Q: What chemical problem does a binder face on the large ribosomal subunit protein uL23 from a Thermoplasmata archaeon?

A: The site mixes greasy side chains, exposed backbone and charges of both signs. A binder has to cover the nonpolar patches while finding partners for the polar groups it buries.

Q: The target sequence is: MSDLRHRILLHAYVTEKSMDEMERQNKLEFKVDQRATRAEVKRAVEQIYQCKVDKVNVKIVKAGKIATVRFKKEYSAEDIGSRAGVF

The starting antibody Fv is: VH: QVQLVESGPEMRKPGESLKISCKTSGYSEIEQTVAWVRQLPGKGLQWMGIIFPYNGFKRYHPSVQGHVTMSTDSSLTTAYLQWSSLKASDTGIYYCARMDYDIDYGELKESWGQGTLVTVSS VL: DIQLTQSPDSLAVSLGERATINCKSSQSSSGKNPSTKRSAWYQHKSGQPPKLLFFWGSKRASGVSDRFSGSGSGTDFTLTIDNLQAEDVALYYCQHLGNLRRNFGQGTKLEIK

Computed backbone of the complex, before any changes:
């Protein structure tokens, strides 16, 4: 268990919109710890999935803190999503 | 340790409704996805669809879209598969599966129900 | 939708020998390409639910013997069972994992010769 993975990412967050973002914009959404920063999310995703992240945006919704992660073009959000339980 | 217990065998006539269930045992709630897979007589496994309990998002295989409905109860411990009007071609064994992915450990834990035999005949 | 074709449909192999099952995917008419990173293999024995063997191409599921191996390149995926045992008699299915459209191959029946 790595220090970066210690409860930063909780689970993938799947909606109709996030599926469209995955297909069109190379993005995935994750539910993250309420105190997680964009930098922590980027490092956790890169370490867990052995990838490179282009950008992270966060938002607070009723269900908690949701991070939208865009991957560098060399990496497929669909491939990573299958590992993250998006399918 | 998660166990999935499906409802018992069902016999129905074409045109009748049916709702079968898949209950999680050993835990208080369904946290991740639930998938349904069937095996029709003389055929292989067919993935039917998936439901995400935390927001109710779902996706059906095109061959069953509009014919079946997936849902969960309000406590999120039981998943359902439902027909409003059965066909003889629905006869088969119906499995539920729960796929839990532990991001921290990089593990996919998959649990299956025992299967529900559904028989539809005149 | 991505179609999966397995070969052979049935296979008889002597105990202790190697069994090889192939799965080939088509390209989706919607422009989606298959990926070895989004494939899985299942074992299905009569009277039991399906059992996951491999996912993400070559990642072994928990509790699966190291006699089983999965590999693939492009549209072709392979399941290999070394040192075949009597308990390996089953139907085997490949599956594509992606975009919530998960099709199984038609299945391969493995028997002892």
């Amino acid at each position: 268990m790595s220090d970066l993975r210690h409860r930063i990412l909780l689970h993938a967050y799947v909606t109709e919109k996030s599926m469209d973002e995955m297909e069109r914009q190379n993005k995935l959404e994750f539910k993250v710890d309420q105190r997680a920063t964009r930098a922590e999310v980027k490092r956790a995703v890169e370490q867990i999935y052995q990838c490179k992240v282009d950008k992270v945006n966060v938002k607070i919704v009723k269900a908690g803190k949701i991070a939208t992660v865009r991957f560098k073009k060399e990496y497929s959000a669909e491939d990573i999503g299958s590992r993250a339980g998006v399918f | 340790q998660v166990q999935l217990v499906e409802s018992g065998p069902e016999m129905r006539k074409p045109g009748e409704s049916l709702k079968i269930s898949c209950k999680t045992s050993g835990y208080s709630e369904i946290e991740q996805t639930v998938a349904w897979v069937r095996q029709l007589p003389g055929k292989g496994l067919q993935w039917m669809g998936i439901i995400f309990p935390y927001n109710g998002f779902k996706r059906y295989h095109p061959s069953v879209q509009g014919h079946v409905t997936m849902s969960t109860d309000s406590s999120l411990t039981t998943a359902y598969l439902q027909w409003s009007s059965l066909k003889a071609s629905d006869t088969g064994i119906y499995y539920c599966a729960r796929m839990d992915y532990d991001i921290d450990y990089g593990e996919l834990k998959e649990s299956w129900g025992q299967g529900t035999l559904v028989t539809v005949s005149s | 939708d991505i179609q999966l074709t397995q070969s052979p449909d049935s296979l008889a192999v002597s105990l202790g020998e190697r069994a090889t099952i192939n799965c080939k995917s088509s390209q989706s008419s919607s422009g989606k390409n298959p990926s070895t990173k989004r494939s899985a293999w299942y074992q299905h024995k009569s009277g039991q639910p399906p059992k996951l063997l491999f996912f993400w191409g070559s990642k072994r599921a928990s509790g699966v013997s190291d006699r089983f191996s999965g590999s693939g390149s492009g549209t072709d995926f392979t399941l290999t069972i070394d040192n075949l045992q009597a308990e390996d008699v089953a139907l085997y299915y490949c599956q594509h994992l992606g975009n919530l459209r998960r099709n199984f191959g038609q299945g391969t029946k493995l028997e002892i010769k």

How should I read the answers?

A: Every structure and effect on binding here is a model's informed guess, and none is measured. H: and L: mark the binder's heavy and light chains, and residues without a prefix are the target's. Numbering runs sequentially along each chain. Each mutant is made from and compared with the incumbent, the best design so far.

Q: H:Tyr105, in CDR-H3, has no steady target contact. Does H:Y105L damage the interface?

A: No, predicted binding holds. Leucine finds no partner either, so presumably little is at stake. The starting design stays the incumbent.

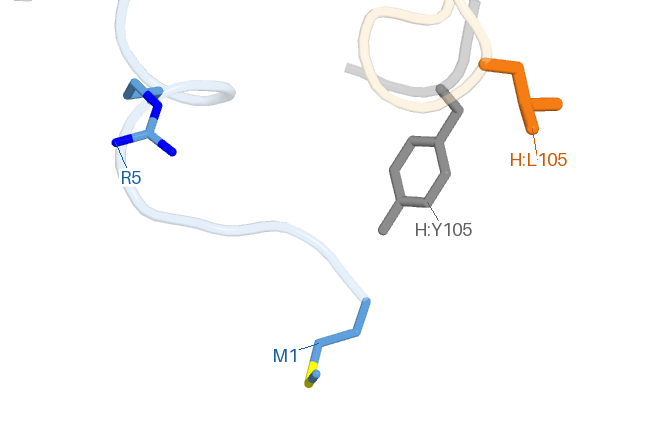
H:Y105L near Met1 and Arg5, with the old side chain gray, the new one orange and target residues blue. In every panel, a dashed line is a polar contact in that particular model; the text goes by what most predictions agree on, which may be fewer bonds.

Q: H:Phe57, in CDR-H2, lies against Val14, Thr15, Glu16 and Met19. Does H:F57G help or hurt?

A: It hurts badly in the prediction, which no longer places the binder with confidence. Glycine removes a ring spanning four residues and loosens the backbone, probably costing the loop an anchor.

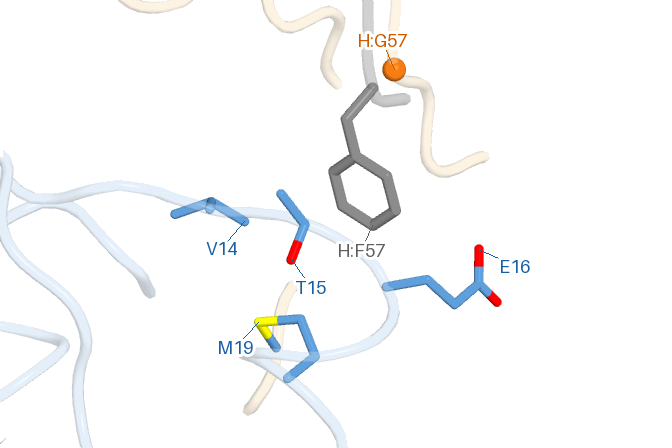
H:F57G laid onto the incumbent's pose, beside Val14, Thr15, Glu16 and Met19.

Q: H:Asp104, in CDR-H3, forms a salt bridge with Arg7. Is H:D104Y favourable?

A: Yes, it is predicted to be highly favourable, and this mutant becomes the incumbent. Tyrosine rests against Arg7, Leu9 and Ile48 and hydrogen-bonds to the backbone of Ile8 and Leu9. H:Asp102 takes over the salt bridge, while H:Ile103 reaches Phe30 and H:Tyr101 reaches Gly85. A ring with a polar tip seems to suit this mix of greasy surface and exposed backbone.

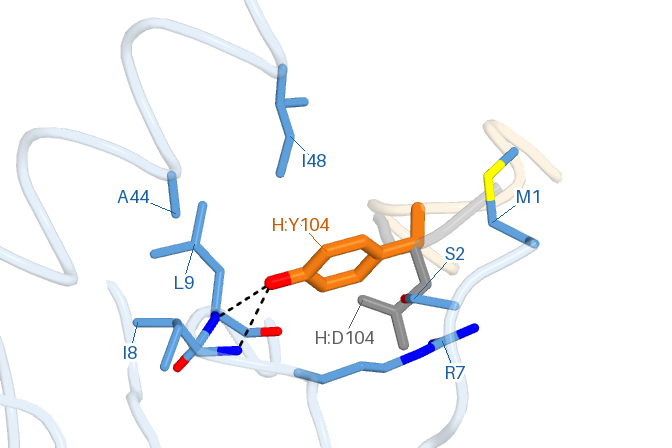
H:D104Y with Arg7, Ile8, Leu9 and Ile48.

Q: H:Tyr101 covers Arg83, Ala84 and Gly85 and hydrogen-bonds to the Arg83 backbone. How would H:Y101E change engagement?

A: It weakens predicted engagement. Glutamate touches only Ala84 and makes no salt bridge with Arg83. H:Glu31 gains bonds to His11 and Lys31, but these apparently cannot replace the ring's broad coverage.

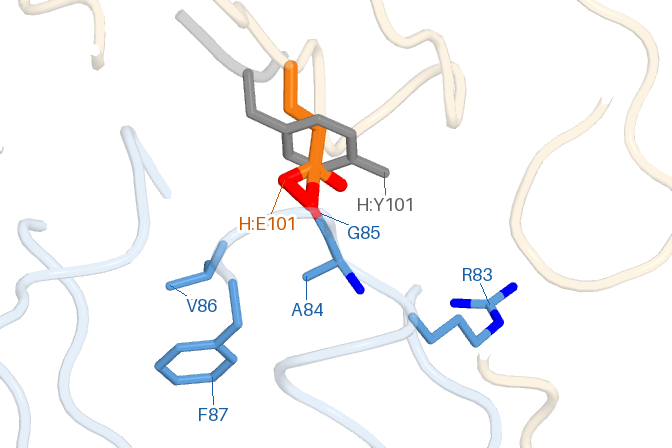
H:Y101E beside the stretch from Arg83 to Phe87.

Q: H:Gln32 touches His11, and H:Tyr105 now grazes Ser2 and Arg7. In CDR-L1, L:Gly31 brushes Asp79 and L:Thr36 rests on it. Would H:Q32Y, H:Y105K, L:G31L and L:T36E together destabilise the complex?

A: Yes, it is likely destabilised. None of the new residues keeps a steady contact. Lysine near Arg7 and glutamate near Asp79 could both be repelled, though no single mutation can be blamed.

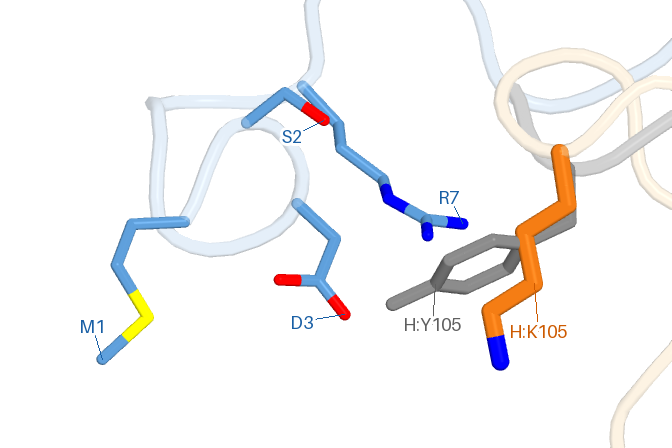
H:Y105K with Met1, Ser2, Asp3 and Arg7.

Q: H:Phe52 touches Val14 and H:Asn55 bonds to its backbone, while H:Phe57 and H:Tyr104 cover their patches. Do H:F52L, H:N55S, H:F57V and H:Y104S damage the interface?

A: Yes, predicted binding suffers severely. H:Leu52 and H:Ser55 preserve the Val14 contacts, but H:Val57 reaches only Thr15 and Glu16, and H:Ser104 only Arg7. Neighbouring H:Tyr54 also lets go of His11, Tyr13 and Val14. The smaller side chains probably leave both patches underfilled.

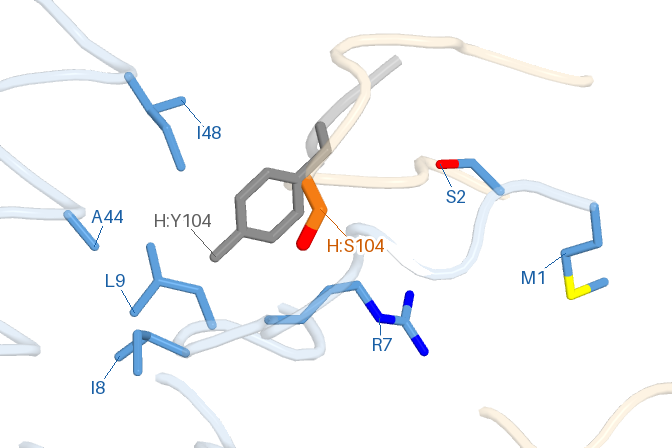
H:Y104S with Arg7, Ile8, Leu9 and Ile48.

Q: H:Tyr105 skims Ser2 and Arg7, and the L:Lys32 backbone bonds to Asp79. In CDR-L3, L:Leu97 leans on Phe87, which L:Gly98 grazes. Do H:Y105R, L:K32S, L:L97W and L:G98S help or hurt?

A: They are predicted to hurt. Both serines hydrogen-bond to Glu78 and the tryptophan touches Ser82 and Phe87, but H:Arg105 sits close to Arg7, and CDR-H3 loses contact with Gly85 and Phe30. Repulsion between the arginines may contribute.

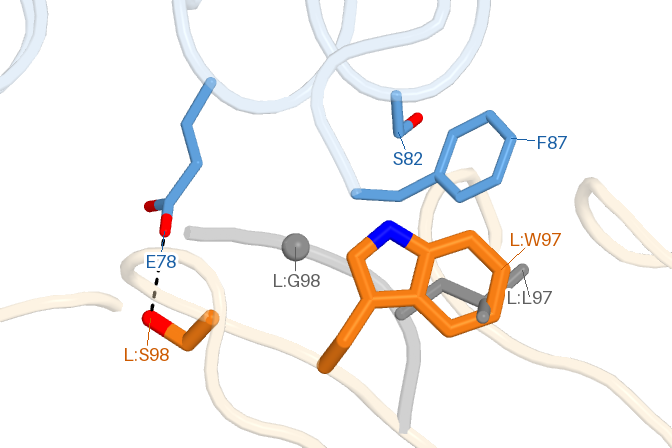
L:L97W and L:G98S with Glu78, Ser82 and Phe87, the old binder laid onto the new pose.

Q: L:Arg38, in CDR-L1, forms a salt bridge with Asp79. Is L:R38M favourable?

A: No, the prediction is unfavourable. Methionine touches Ser82 but cannot pair with Asp79. It keeps much of arginine's length, so the missing charge is the likely cause.

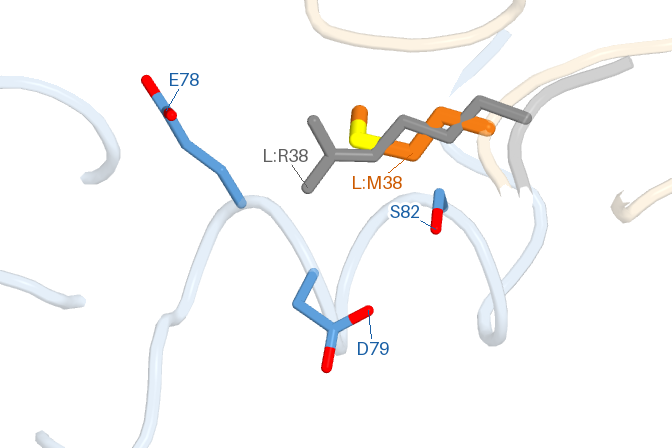
L:R38M with Glu78, Asp79 and Ser82.

Q: H:Tyr101 covers Arg83 through Gly85, L:Ser39 has no steady contact, L:Leu97 touches Phe87, and L:Asn99 only brushes Met19. How would H:Y101F, L:S39L, L:L97T and L:N99R change engagement?

A: They strengthen predicted engagement, and all four carry into the new incumbent. H:Phe101 gives up the backbone hydrogen bond but extends to Phe87. L:Thr97 still touches Phe87, L:Leu39 has no partner, and L:Arg99 forms salt bridges with Glu23 and Glu78. L:Asn33 also settles against Glu74, Tyr75 and Ser76. The new charge pairing is a plausible reason, but the credit belongs to the group.

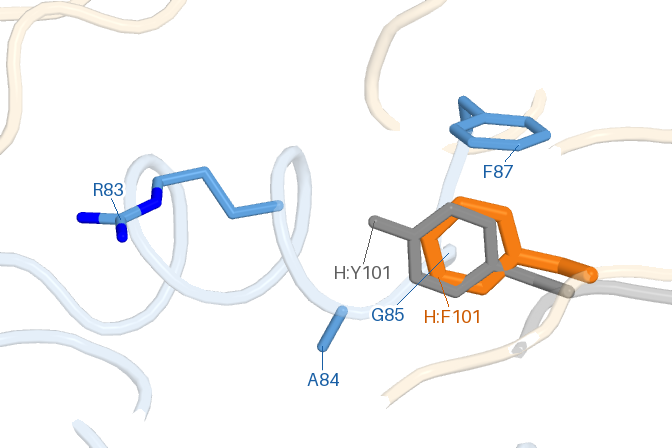
H:Y101F with Arg83, Ala84, Gly85 and Phe87.

Q: H:Phe57 spans Val14 to Met19, H:Asp102 pairs with Arg7, and H:Ile103 touches Leu9, His11 and Phe30. L:Arg38 holds Glu78, Asp79 and Ser82. Would H:F57S, H:D102G, H:I103F and L:R38H destabilise the complex?

A: Yes, it is likely destabilised a great deal, and no reliable pose emerges. Losing the H:Phe57 ring and the partners for two target charges could explain that, leaving the effect of H:I103F unknown.

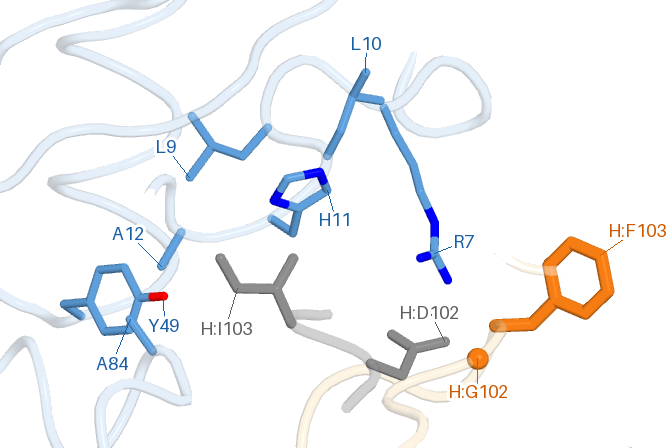
H:I103F and H:D102G laid onto the incumbent's pose, near Arg7, Leu9 and His11.

Q: H:Phe52 and H:Phe57 both touch Val14, H:Tyr54 and H:Asn55 bond to its backbone, and H:Tyr54 also covers His11 and Tyr13. Do H:F52S, H:Y54H, H:N55R and H:F57L damage the interface?

A: Yes, predicted binding suffers heavily. H:Arg55 bonds to His11 and the Ala12 backbone, but H:Ser52 loses contact, and H:His54 and H:Leu57 merely skim the surface. One long polar side chain apparently cannot stand in for the aromatic cluster.

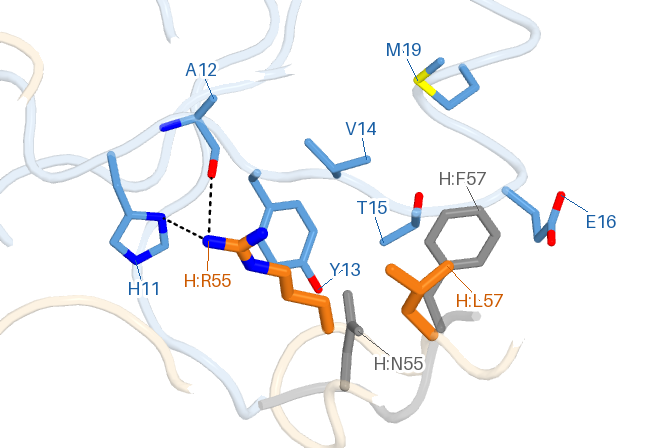
H:N55R and H:F57L with His11 through Glu16, and Met19.

Q: H:Phe101 covers Arg83 to Gly85 and Phe87, and H:Tyr104 sits by Leu9. L:Gly31 grazes Asp79, and L:Thr36 now touches Ser82 and Arg83. Do H:F101I, H:Y104I, L:G31A and L:T36R help or hurt?

A: They hurt greatly in the prediction, leaving the binder's placement uncertain. Isoleucine lacks a ring's flat face and tyrosine's hydroxyl, and the new arginine may repel Arg83. These effects cannot be separated here.

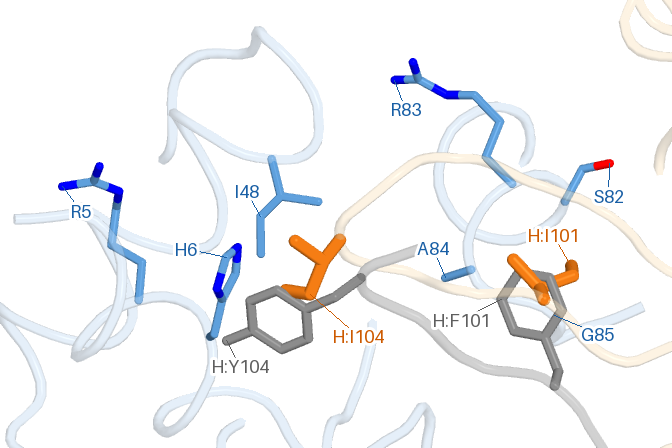
H:Y104I and H:F101I with Arg5, His6, Ile48 and Ser82 through Gly85.

Q: L:Pro34 rests on Asp79, Ile80 and Arg83. Is L:P34Y favourable?

A: It is predicted to be neutral, so the incumbent stays. Tyrosine keeps only Asp79, and L:Asn33 slips off Tyr75 and Ser76. New CDR-H3 contacts with Met1 and Ser2, and a bond from L:Arg102 to the Phe87 backbone, may compensate.

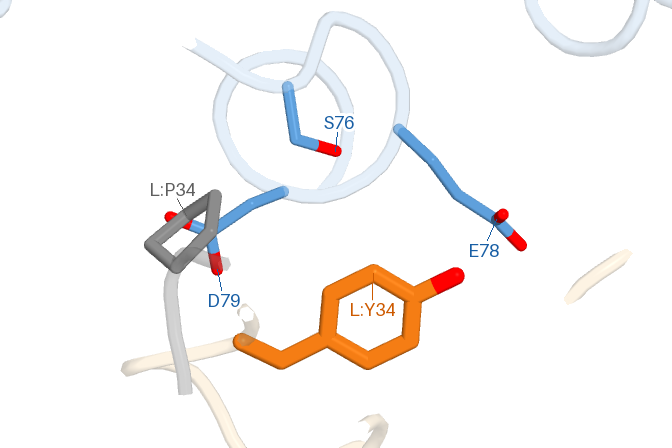
L:P34Y with Ser76, Glu78 and Asp79, the old binder laid onto the new pose.

Q: L:Asn33 lies along Glu74 to Ser76, and L:Arg38 pairs with Asp79. L:Thr97 touches Phe87, and L:Leu100 touches Met19, Val86 and Phe87. How would L:N33R, L:R38L, L:T97K and L:L100S change engagement?

A: They sharply weaken predicted engagement. L:Arg33 and L:Ser100 find no steady partner, L:Lys97 hardly reaches Phe87, and L:Leu38 touches Ser82 and Phe87 without a salt bridge. H:Arg59 also loses its pairing with Glu16. Giving up charge pairing and greasy coverage together is probably too costly.

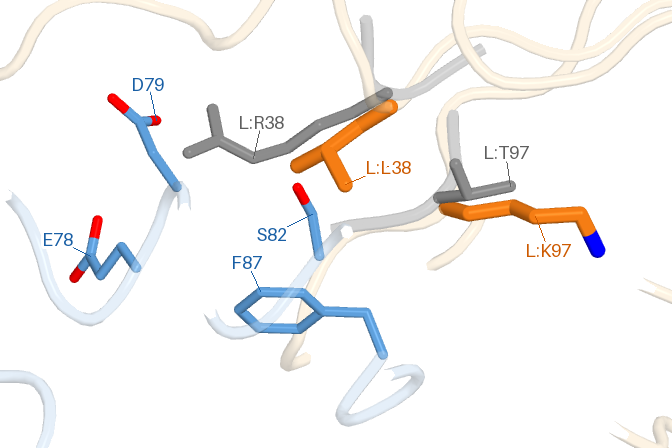
L:R38L and L:T97K with Glu78, Asp79, Ser82 and Phe87.

Q: H:Asp102 and H:Tyr104 hold the region around Arg7, while L:Thr97 touches Phe87 and L:Gly98 brushes it. Would H:D102G, H:Y104Q, L:T97S and L:G98I destabilise the complex?

A: Yes, it is likely much less stable. Both heavy-chain positions lose contact, the new light-chain residues only graze Ser82 and Glu78, and the binder shifts, bringing H:Phe101 onto Leu9 and Leu10. The grip around Arg7 may be what keeps CDR-H3 in register.

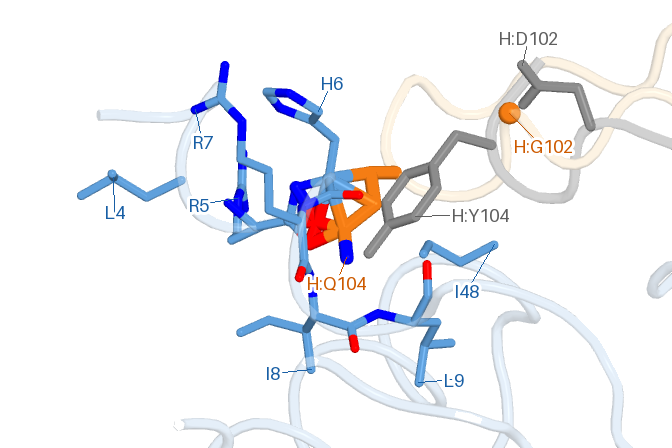
H:Y104Q and H:D102G with Leu4 through Leu9, and Ile48.

Q: H:Tyr104 touches Arg7, Leu9 and Ile48 and bonds to the Ile8 and Leu9 backbone. Does H:Y104F damage the interface?

A: Yes, binding likely suffers. Phenylalanine lacks only the hydroxyl, yet keeps no steady contact. This suggests that the hydroxyl's hydrogen bonds hold the ring in place.

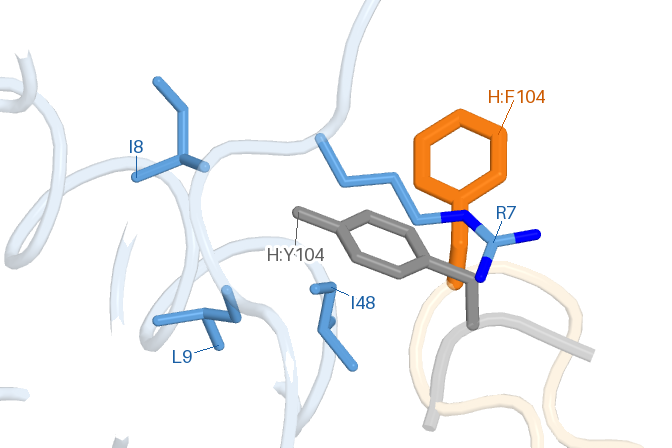
H:Y104F with Arg7, Ile8, Leu9 and Ile48.

Q: L:Thr97 sits against Phe87. Does L:T97Y help or hurt?

A: Neither, in the prediction, and threonine stays. Tyrosine also touches Phe87, and L:Arg38 adds a bond to the Glu78 backbone. The position seems to have room for a ring without rewarding it.

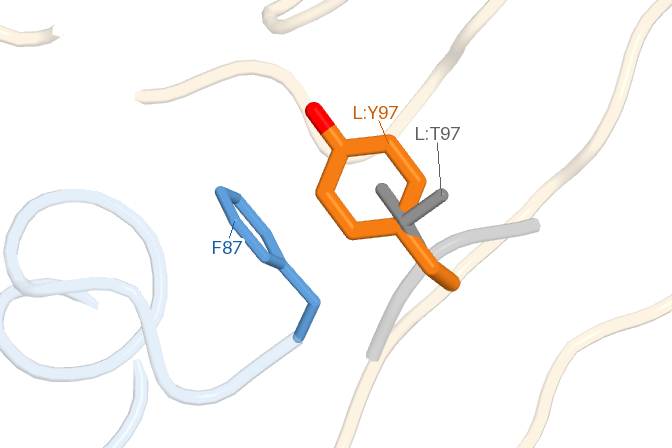
L:T97Y beside Phe87.

Q: L:Thr36 touches Ser82 and Arg83. Is L:T36V favourable?

A: It is predicted to be neutral and is not kept. The similarly shaped valine retains Arg83, so the hydroxyl appears dispensable. L:Asn33 leaves Glu74 through Ser76, while L:Arg102 gains a bond to the Phe87 backbone.

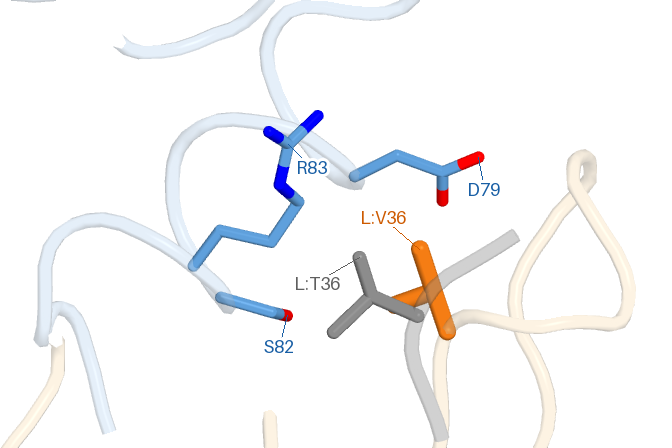
L:T36V with Asp79, Ser82 and Arg83.

Q: Which design comes out best overall?

A: The one carrying H:D104Y, H:Y101F, L:S39L, L:L97T and L:N99R. Its interface is modelled with confidence, and it is predicted to bind far better than the start.

Its sequence is: VH: QVQLVESGPEMRKPGESLKISCKTSGYSEIEQTVAWVRQLPGKGLQWMGIIFPYNGFKRYHPSVQGHVTMSTDSSLTTAYLQWSSLKASDTGIYYCARMDFDIYYGELKESWGQGTLVTVSS VL: DIQLTQSPDSLAVSLGERATINCKSSQSSSGKNPSTKRLAWYQHKSGQPPKLLFFWGSKRASGVSDRFSGSGSGTDFTLTIDNLQAEDVALYYCQHTGRLRRNFGQGTKLEIK

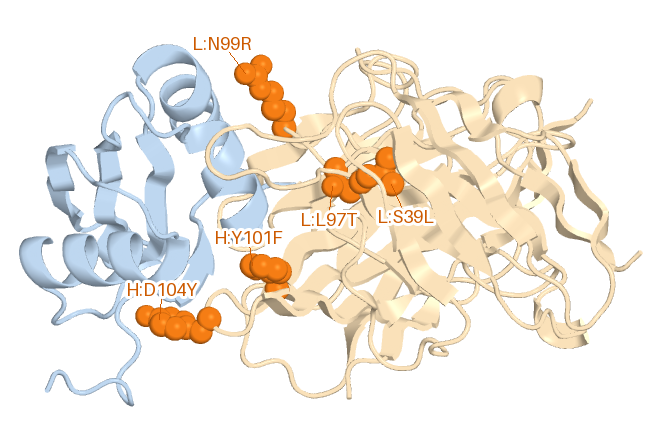
The final complex, with the target pale blue, the binder pale orange and side chains that differ from the start as orange spheres.

Q: What does this target want from a binder?

A: The predictions favour aromatic rings in three places. H:Tyr104 covers Leu9 and Ile48 and needs its hydroxyl, apparently for the nearby backbone. H:Phe57 covers Val14 and Met19, alongside H:Phe52, H:Tyr54 and the backbone bond from H:Asn55. A ring at H:101 lies over Arg83 through Gly85. H:Ile103 and L:Leu100 add greasy contacts, though neither is tested alone.

They also favour complementary charges: L:Arg38 against Asp79 and, with less direct support, L:Arg99 between Glu23 and Glu78, H:Asp102 against Arg7, and H:Arg59 against Glu16.

H:105, L:34, L:36 and L:97 each tolerate an uncharged replacement without predicted gain. The models argue against shrinking the anchoring rings, removing the charge at L:38 and, more tentatively, placing positive side chains beside Arg7 or Arg83.